Designing a nanobody against a Sel1 repeat family protein

The target is a Sel1 repeat family protein: MYHNGQGVVSDHAEAVRWWRLAAAQGNVNAQSGLGVMYGNGKGVTRDYVRAHMWFDLGAASGSTDSANNRDLIAKRMTPKQIAEAQRVAAECKNKSFKGCD

The starting nanobody, numbered sequentially along its chain, is: QVQLVESGGGSVQAGGSLRLSCAASGRTVSSLNMAWFRQAPGKERENVAVILSSGGRTYYAESVKGRFTISRDNAKNTVYLQMNSLKPEDTAVYYCAAERDDNIVVSHAFLYDYWGQGTQVTVSS

Backbone model:
């Protein structure tokens, strides 16, 4: 009988890999998913700037979850971190989501 | 570990109401992000509502906003889904789910660690 905790961690790393590919193609659900993964440190090291960036991009495409999470994560960030997240989000959108992670 | 048991499902006519319950054991519901998901036949499991552990903030899918309310009762270690103005499109198996993350709304079912067995809701026209 295998322990679920170990299998869950492995699945998170795989989800990050697949969501990076889909997010680069503009997939809104994948952009939201990456935001969660960076915000919680699942499958990647926690990074609020990257979480905010991906949530911001998902929100721009109409994701309510992304908009809510962007605002929640912003409360844990400095103004400098938020400005950086906004800058990289704009840059990422200008590059059609390529090379943003 | 966390165990979740749903109840309160059943059949109801369109426009009716049902209240689902999710009794938790193993951890207090105030220490978990709790969510309701639903799955109609042949469709993917979708998030319906989330209640965050910190502050008890709630979030809803657009399709149920204004009709469904998620809440929790810490004394009974139970989370509820009050479903009003039910539509045939709400017919599904409803699942309670839990995860230990903080301050982030998680709508992706894959990211939830603990699941109940589900309770059927059928809404007839």
């Amino acid at each position: 009988m295998y322990h679920n905790g170990q299998g869950v961690v492995s699945d998170h790393a795989e989800a990050v890999r697949w969501w990076r590919l889909a997010a680069a193609q503009g997939n809104v659900n994948a952009q939201s998913g990456l935001g969660v993964m960076y915000g919680n440190g699942k499958g990647v090291t926690r990074d609020y700037v990257r979480a905010h960036m991906w949530f911001d991009l998902g929100a721009a495409s109409g994701s309510t979850d992304s908009a809510n999470n962007r605002d929640l994560i912003a409360k844990r960030m400095t103004p400098k971190q938020i400005a950086e997240a906004q800058r990289v989000a704009a840059e990422c959108k200008n590059k059609s989501f390529k090379g943003c992670d | 570990q966390v165990q979740l048991v749903e109840s309160g499902g059943g059949s109801v006519q369109a426009g009716g109401s049902l209240r689902l319950s999710c009794a938790a054991s193993g951890r207090t519901v105030s220490s978990l992000n709790m969510a309701w998901f639903r799955q109609a036949p042949g469709k993917e499991r979708e998030n319906v509502a989330v209640i965050l552990s910190s502050g008890g903030r709630t979030y809803y899918a657009e399709s149920v906003k204004g009709r469904f309310t998620i809440s929790r009762d810490n004394a009974k270690n139970t989370v509820y889904l009050q479903m009003n103005s039910l539509k045939p499109e709400d017919t599904a198996v409803y699942y309670c789910a839990a995860e230990r993350d903080d301050n982030i709304v998680v709508s992706h079912a894959f990211l939830y660690d603990y699941w109940g067995q589900g309770t059927q809701v059928t809404v007839s026209s």

All structures and changes in binding described here are computed predictions, not measurements.

Q: Is predicted binding gained or reduced when the starting nanobody takes Y59N and D102S?

A: Gained. In the binder's CDR2, Tyr59 rests against target Asn68, whereas Asn59 hydrogen bonds to it and touches target Asp65. In CDR3, position 102 trades a salt bridge with target Arg76 for a hydrogen bond to target Asn40. Small, neutral polar groups may suit these sites, though neither mutation can be credited alone. Both enter the parent sequence, the best design so far, on which each step builds.

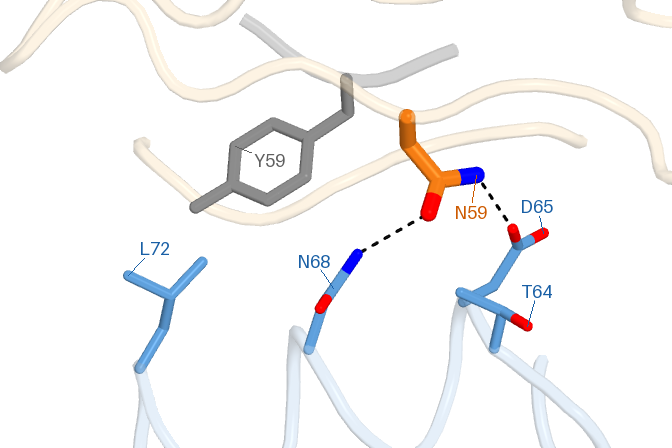
Y59N beside target Asp65 and Asn68, with the old side chain gray, the new one orange and target residues blue. The close-ups each come from a single predicted structure, whose polar contacts are dashed; the description keeps to bonds found in a majority of the models.

Q: Is D113S expected to make this nanobody a better binder?

A: No, a worse one. Neither aspartate nor serine at this CDR3 position holds a steady contact with the target, so direct contacts do not explain the result. Elsewhere, binder His108 loses a hydrogen bond to target Asn29, which may point to an indirect effect on the loop. Asp113 stays.

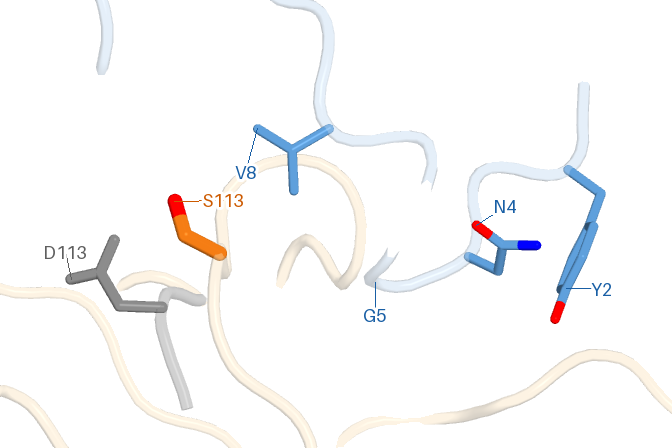
D113S with target Tyr2, Asn4, Gly5 and Val8.

Q: What is the predicted binding consequence of L52R with V105I?

A: Decline, and a large one. Binder Leu52 only grazes target Leu72, while Arg52 presses against it. Binder Ile105 keeps valine's backbone hydrogen bond to target Asn69, but leaves Asp65 and also leans on Leu72. Crowding that leucine, or placing a charge against it, may be costly. Both mutations are dropped.

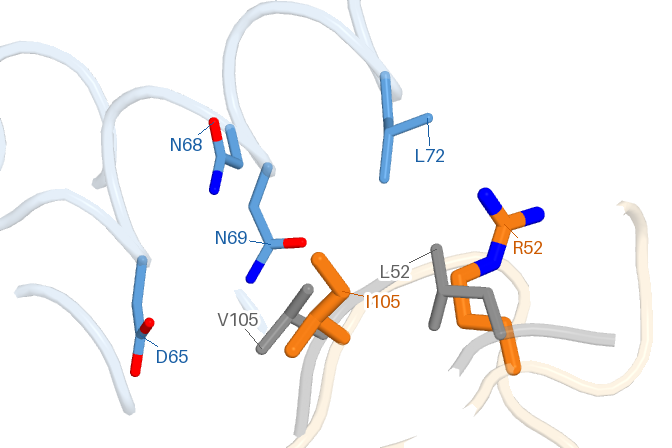
V105I and L52R near target Asp65, Asn68, Asn69 and Leu72.

Q: Does S107N raise or lower modelled binding?

A: It lowers it. Serine and asparagine at this CDR3 position both hydrogen bond to target Asp65, but in the variant, binder Asn59 loses touch with that aspartate. The shorter serine may make the bond with less disturbance to its surroundings, and it remains in the parent sequence.

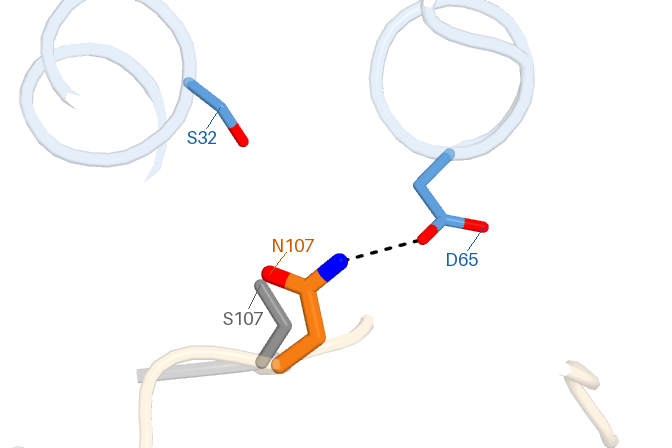
S107N with target Ser32 and Asp65.

Q: Does S102E make for a better binder in the prediction?

A: No, a worse one. Binder Ser102 hydrogen bonds to target Asn40, which glutamate hardly reaches. A short hydroxyl seems better placed for this partner than a long side chain whose charge finds no salt bridge. Serine is kept.

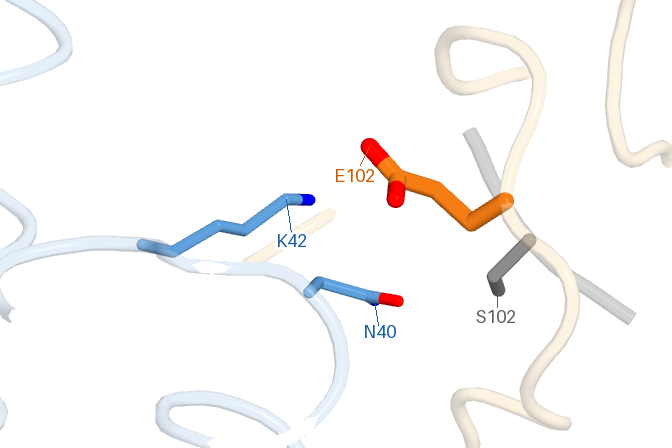
S102E with target Asn40 and Lys42.

Q: What verdict describes the computed effect of H108S on binding?

A: Decline, by a wide margin. In CDR3, His108 lies against target Trp19, Ser32 and Gly33 and hydrogen bonds to target Asn29. Serine retains only a faint contact with Trp19, and the binder shifts on the target. This site probably needs the broad face of a ring, so the mutation is discarded.

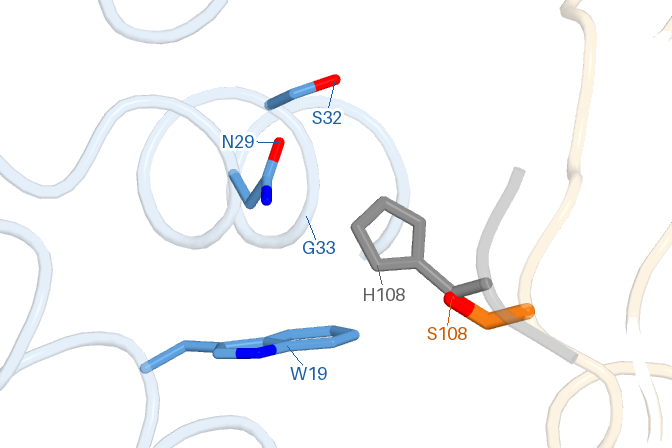
H108S among target Trp19, Asn29, Ser32 and Gly33.

Q: Is predicted binding gained or reduced with S107Q and F110I?

A: Reduced. Binder Gln107 preserves the hydrogen bond to target Asp65. Binder Phe110 covers target His12, Ala15 and Trp19, whereas Ile110 touches Asp11 and makes a backbone hydrogen bond to His12. Lost aromatic packing is a plausible cause, but the longer side chain at 107 may contribute too. Neither is carried forward.

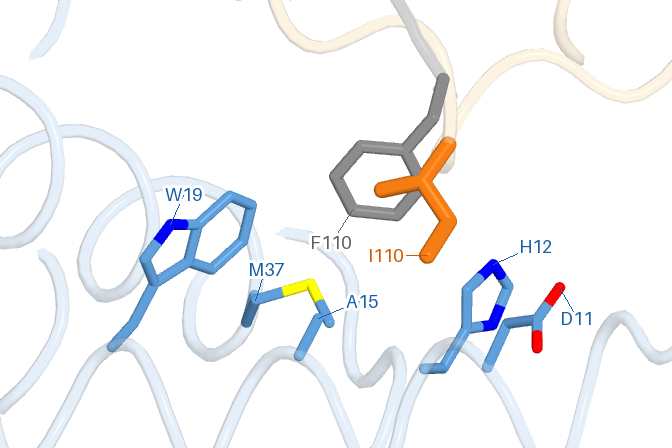
F110I with target Asp11, His12, Ala15 and Trp19.

Q: Is R57S predicted to make the nanobody a better binder?

A: No, it is about the same. In CDR2, Arg57 lies against target Leu72 but brings its positive charge close to target Lys75. Serine gives up both the packing and the likely repulsion, and the two effects may cancel. The parent sequence is unchanged.

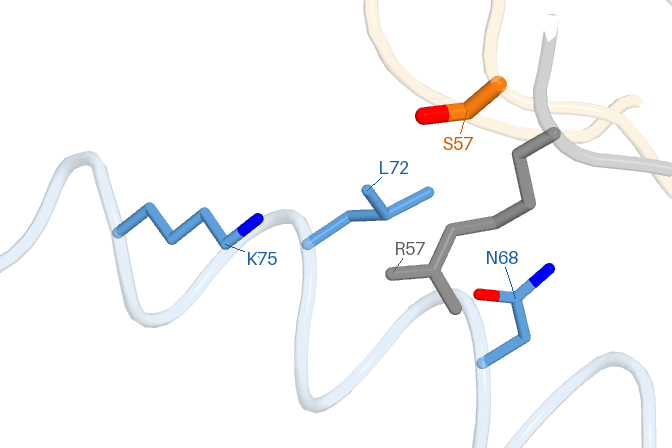
R57S near target Asn68, Leu72 and Lys75.

Q: What happens to modelled binding with F110Y and Y112F?

A: Decline, a steep one. In the parent sequence, Phe110 sits on target His12, Ala15 and Trp19, while binder Tyr112 has no lasting contact. The variant cannot be placed reliably on the target, so there are no new contacts to show whether the added or the removed hydroxyl matters. Both mutations are rejected.

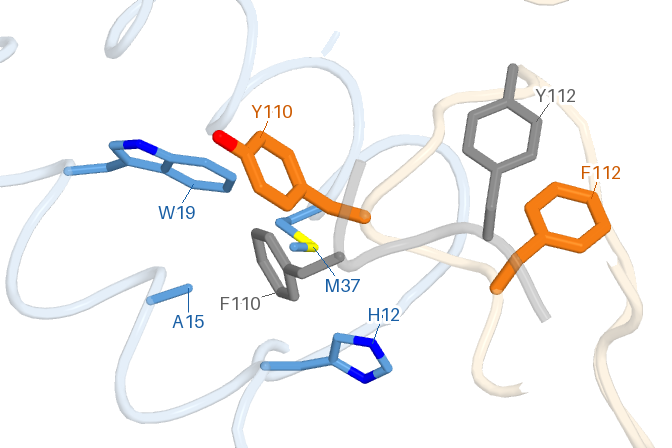
F110Y and Y112F with target His12, Ala15, Trp19 and Met37.

Q: Is binding expected to be gained or reduced with L111Y?

A: Greatly reduced. Like leucine, tyrosine at this CDR3 position meets target Val36 and Met37. However, the binder moves, and its Asn59 and Ser107 lose their hydrogen bonds to target Asn68 and Asp65. The larger ring may fit this hydrophobic patch only by displacing the loop. Leu111 stays.

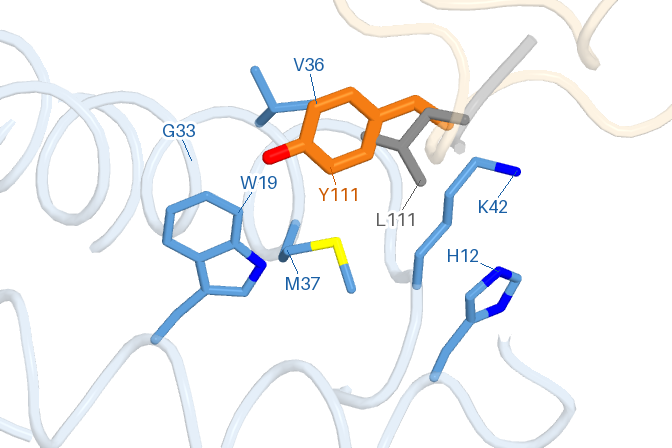
L111Y near target His12, Val36, Met37 and Lys42.

Q: Does N103G give a better binder, as modelled?

A: Yes, it does. Asparagine and glycine at this CDR3 position both merely brush target Leu72 and Arg76, but the binder settles differently. Its Leu52 now packs against target Leu72, its Glu99 hydrogen bonds to target Asn40, and its Asp101 forms a salt bridge with target Arg76, while its Asn59 and Ser107 lose their hydrogen bonds. Glycine's small size and flexible backbone may permit this arrangement. Gly103 joins the parent sequence.

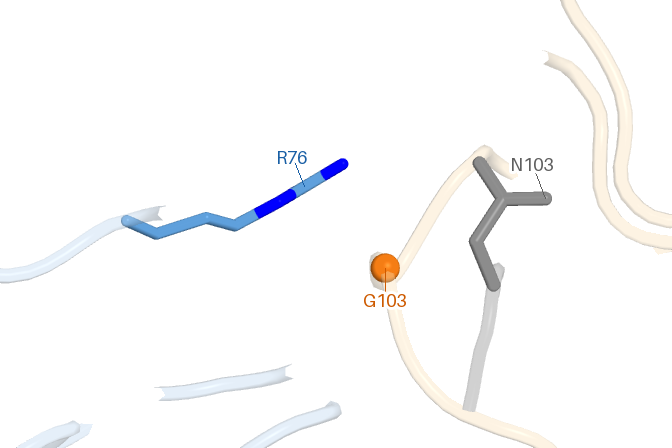
N103G beside target Arg76.

Q: Which word sums up the predicted binding consequence of R57S with H108Y?

A: Improvement. Binder position 57 makes only glancing contact before and after. In the current parent sequence, His108 rests only on target Trp19, while Tyr108 extends across Trp19, Gly33 and Val36. Since R57S alone was neutral, the larger ring is the likelier source of the gain, although that test used an earlier parent sequence. Both mutations are kept.

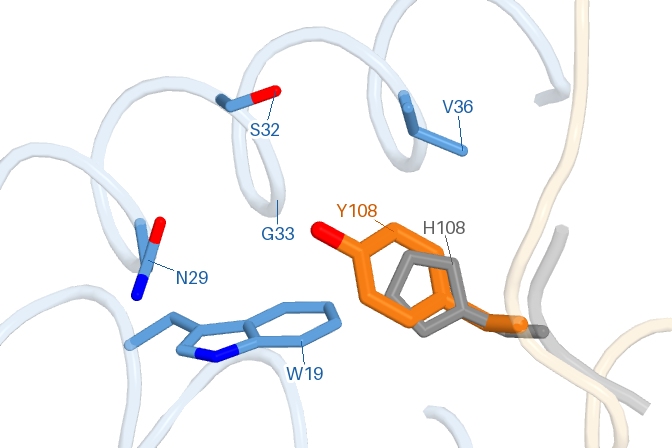
H108Y with target Trp19, Asn29, Gly33 and Val36.

Q: Is computed binding gained or reduced with N59V and Y112F?

A: Reduced. Binder Asn59 lightly touches target Asn68, and binder Tyr112 lightly touches target Gln6; neither replacement keeps a steady contact. Both mutations remove polar groups near polar partners, but such faint contacts explain little. The parent sequence stands.

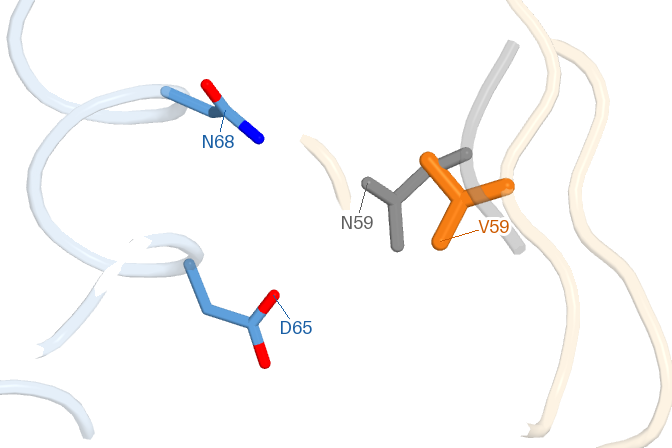
N59V near target Asp65 and Asn68.

Q: Are L52F and G103W together expected to make a better binder?

A: No, a far worse one. Binder Phe52 loses leucine's contact with target Leu72. Unlike glycine, Trp103 spreads over target Tyr48, Ile73 and Arg76 and makes a backbone hydrogen bond to Asn40. Yet the binder shifts, breaking the links from its Glu99 to target Asn40 and its Asp101 to target Arg76. The added surface apparently fails to repay these losses, and neither mutation is kept.

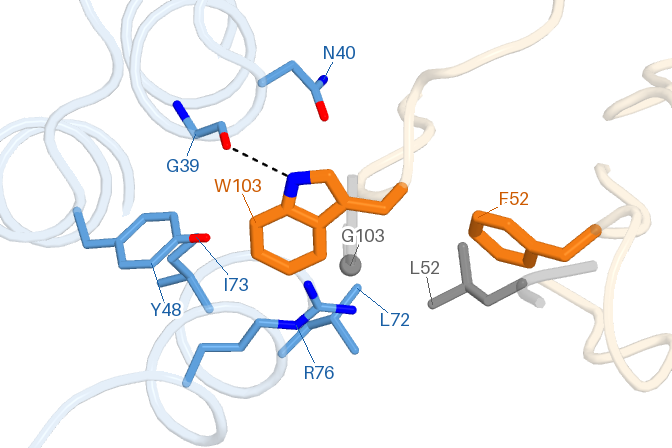
G103W and L52F with target Asn40, Tyr48, Leu72, Ile73 and Arg76.

Q: What is the predicted effect on binding of G103W with F110H?

A: Decline, again a large one. Binder Trp103 lies across target Tyr48, Leu72, Ile73 and Arg76, and the binder moves, losing the same Glu99 and Asp101 links despite new polar contacts elsewhere. Binder Phe110 reaches target Asp11, His12, Ala15, Trp19 and Met37, but the smaller, more polar histidine holds only Trp19. Either mutation could be responsible, and both are dropped.

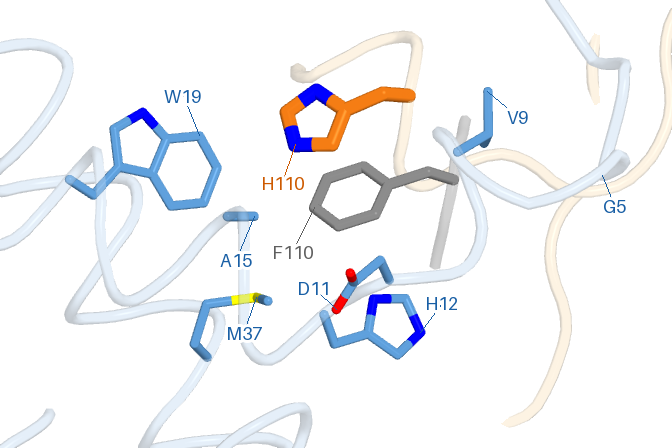
F110H among target Asp11, His12, Ala15, Trp19 and Met37.

Q: Does modelled binding rise or fall with G103V and D113F?

A: It falls sharply. Binder Val103 presses on target Arg76, which glycine only skims, and the binder's Glu99 and Asp101 links vanish once more. In this parent sequence, Asp113 also forms a salt bridge with target Lys42, which phenylalanine cannot make. Losing these polar pairings probably accounts for the fall. Gly103 and Asp113 stay.

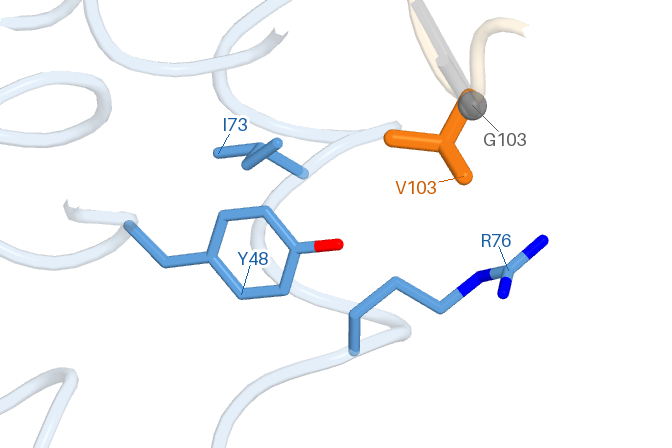
G103V near target Tyr48, Ile73 and Arg76.

Q: Do S102D and F110Y make a better binder in the prediction?

A: No, a much worse one. Binder Ser102 touches target Asn40 and makes a backbone hydrogen bond to target Arg76, while aspartate scarcely meets target Arg46 and Arg76, despite their opposite charge. Binder Tyr110 keeps only target Trp19 from phenylalanine's broad footprint, and the binder shifts. The extra hydroxyl may not fit, though this step does not isolate it. Both mutations are discarded.

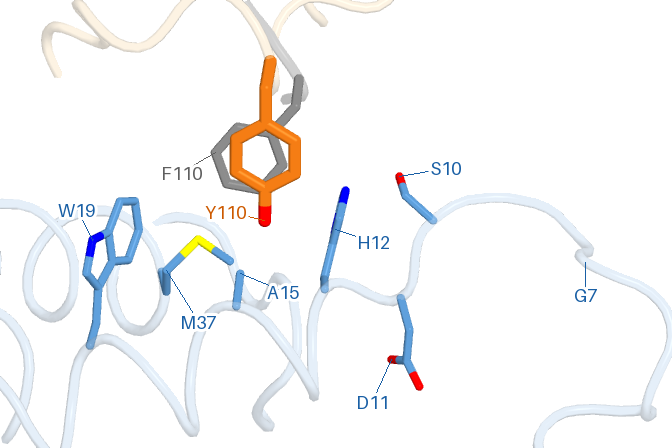
F110Y with target Asp11, His12, Ala15, Trp19 and Met37.

The best design carries R57S, Y59N, D102S, N103G and H108Y. It is predicted to bind far better than the start, with a confidently modelled interface.

Its sequence is: QVQLVESGGGSVQAGGSLRLSCAASGRTVSSLNMAWFRQAPGKERENVAVILSSGGSTNYAESVKGRFTISRDNAKNTVYLQMNSLKPEDTAVYYCAAERDSGIVVSYAFLYDYWGQGTQVTVSS

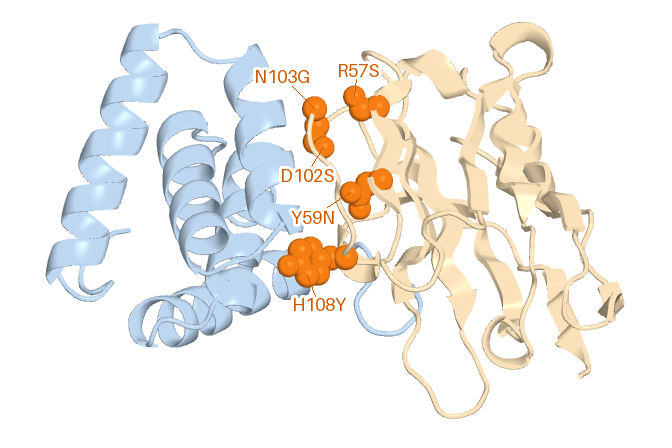
The final complex, with the target pale blue, the binder pale orange and side chains that differ from the start as orange spheres.

Against this target, the predictions favor an interface carried mainly by CDR3, with hydrophobic side chains laid over the target's helices. Binder Tyr108 covers target Trp19, Gly33 and Val36, and binder Phe110 fills the patch around target His12, Ala15 and Trp19. Aliphatic side chains complete the surface: binder Leu111 on target Met37, binder Ile104 on target Val36, Phe55 and Ile73, and Leu52 of CDR2 on target Leu72.

Around that core, they favor well-placed polar groups. Binder Asp101 and Asp113 pair with target Arg76 and Lys42, respectively, and binder Glu99 hydrogen bonds to target Asn40. Small residues do best among those tried at binder positions 102, 103 and 107: serine, glycine and serine.

The predictions disfavor glutamate at binder position 102, serine at 108 or 113, and tyrosine at 111. Variants that put tryptophan or valine at 103, or replace Leu52 or Phe110, also fare worse, although each carries a second mutation. Added bulk appears to help when it extends an existing contact, and to hurt when it displaces the polar pairings around it.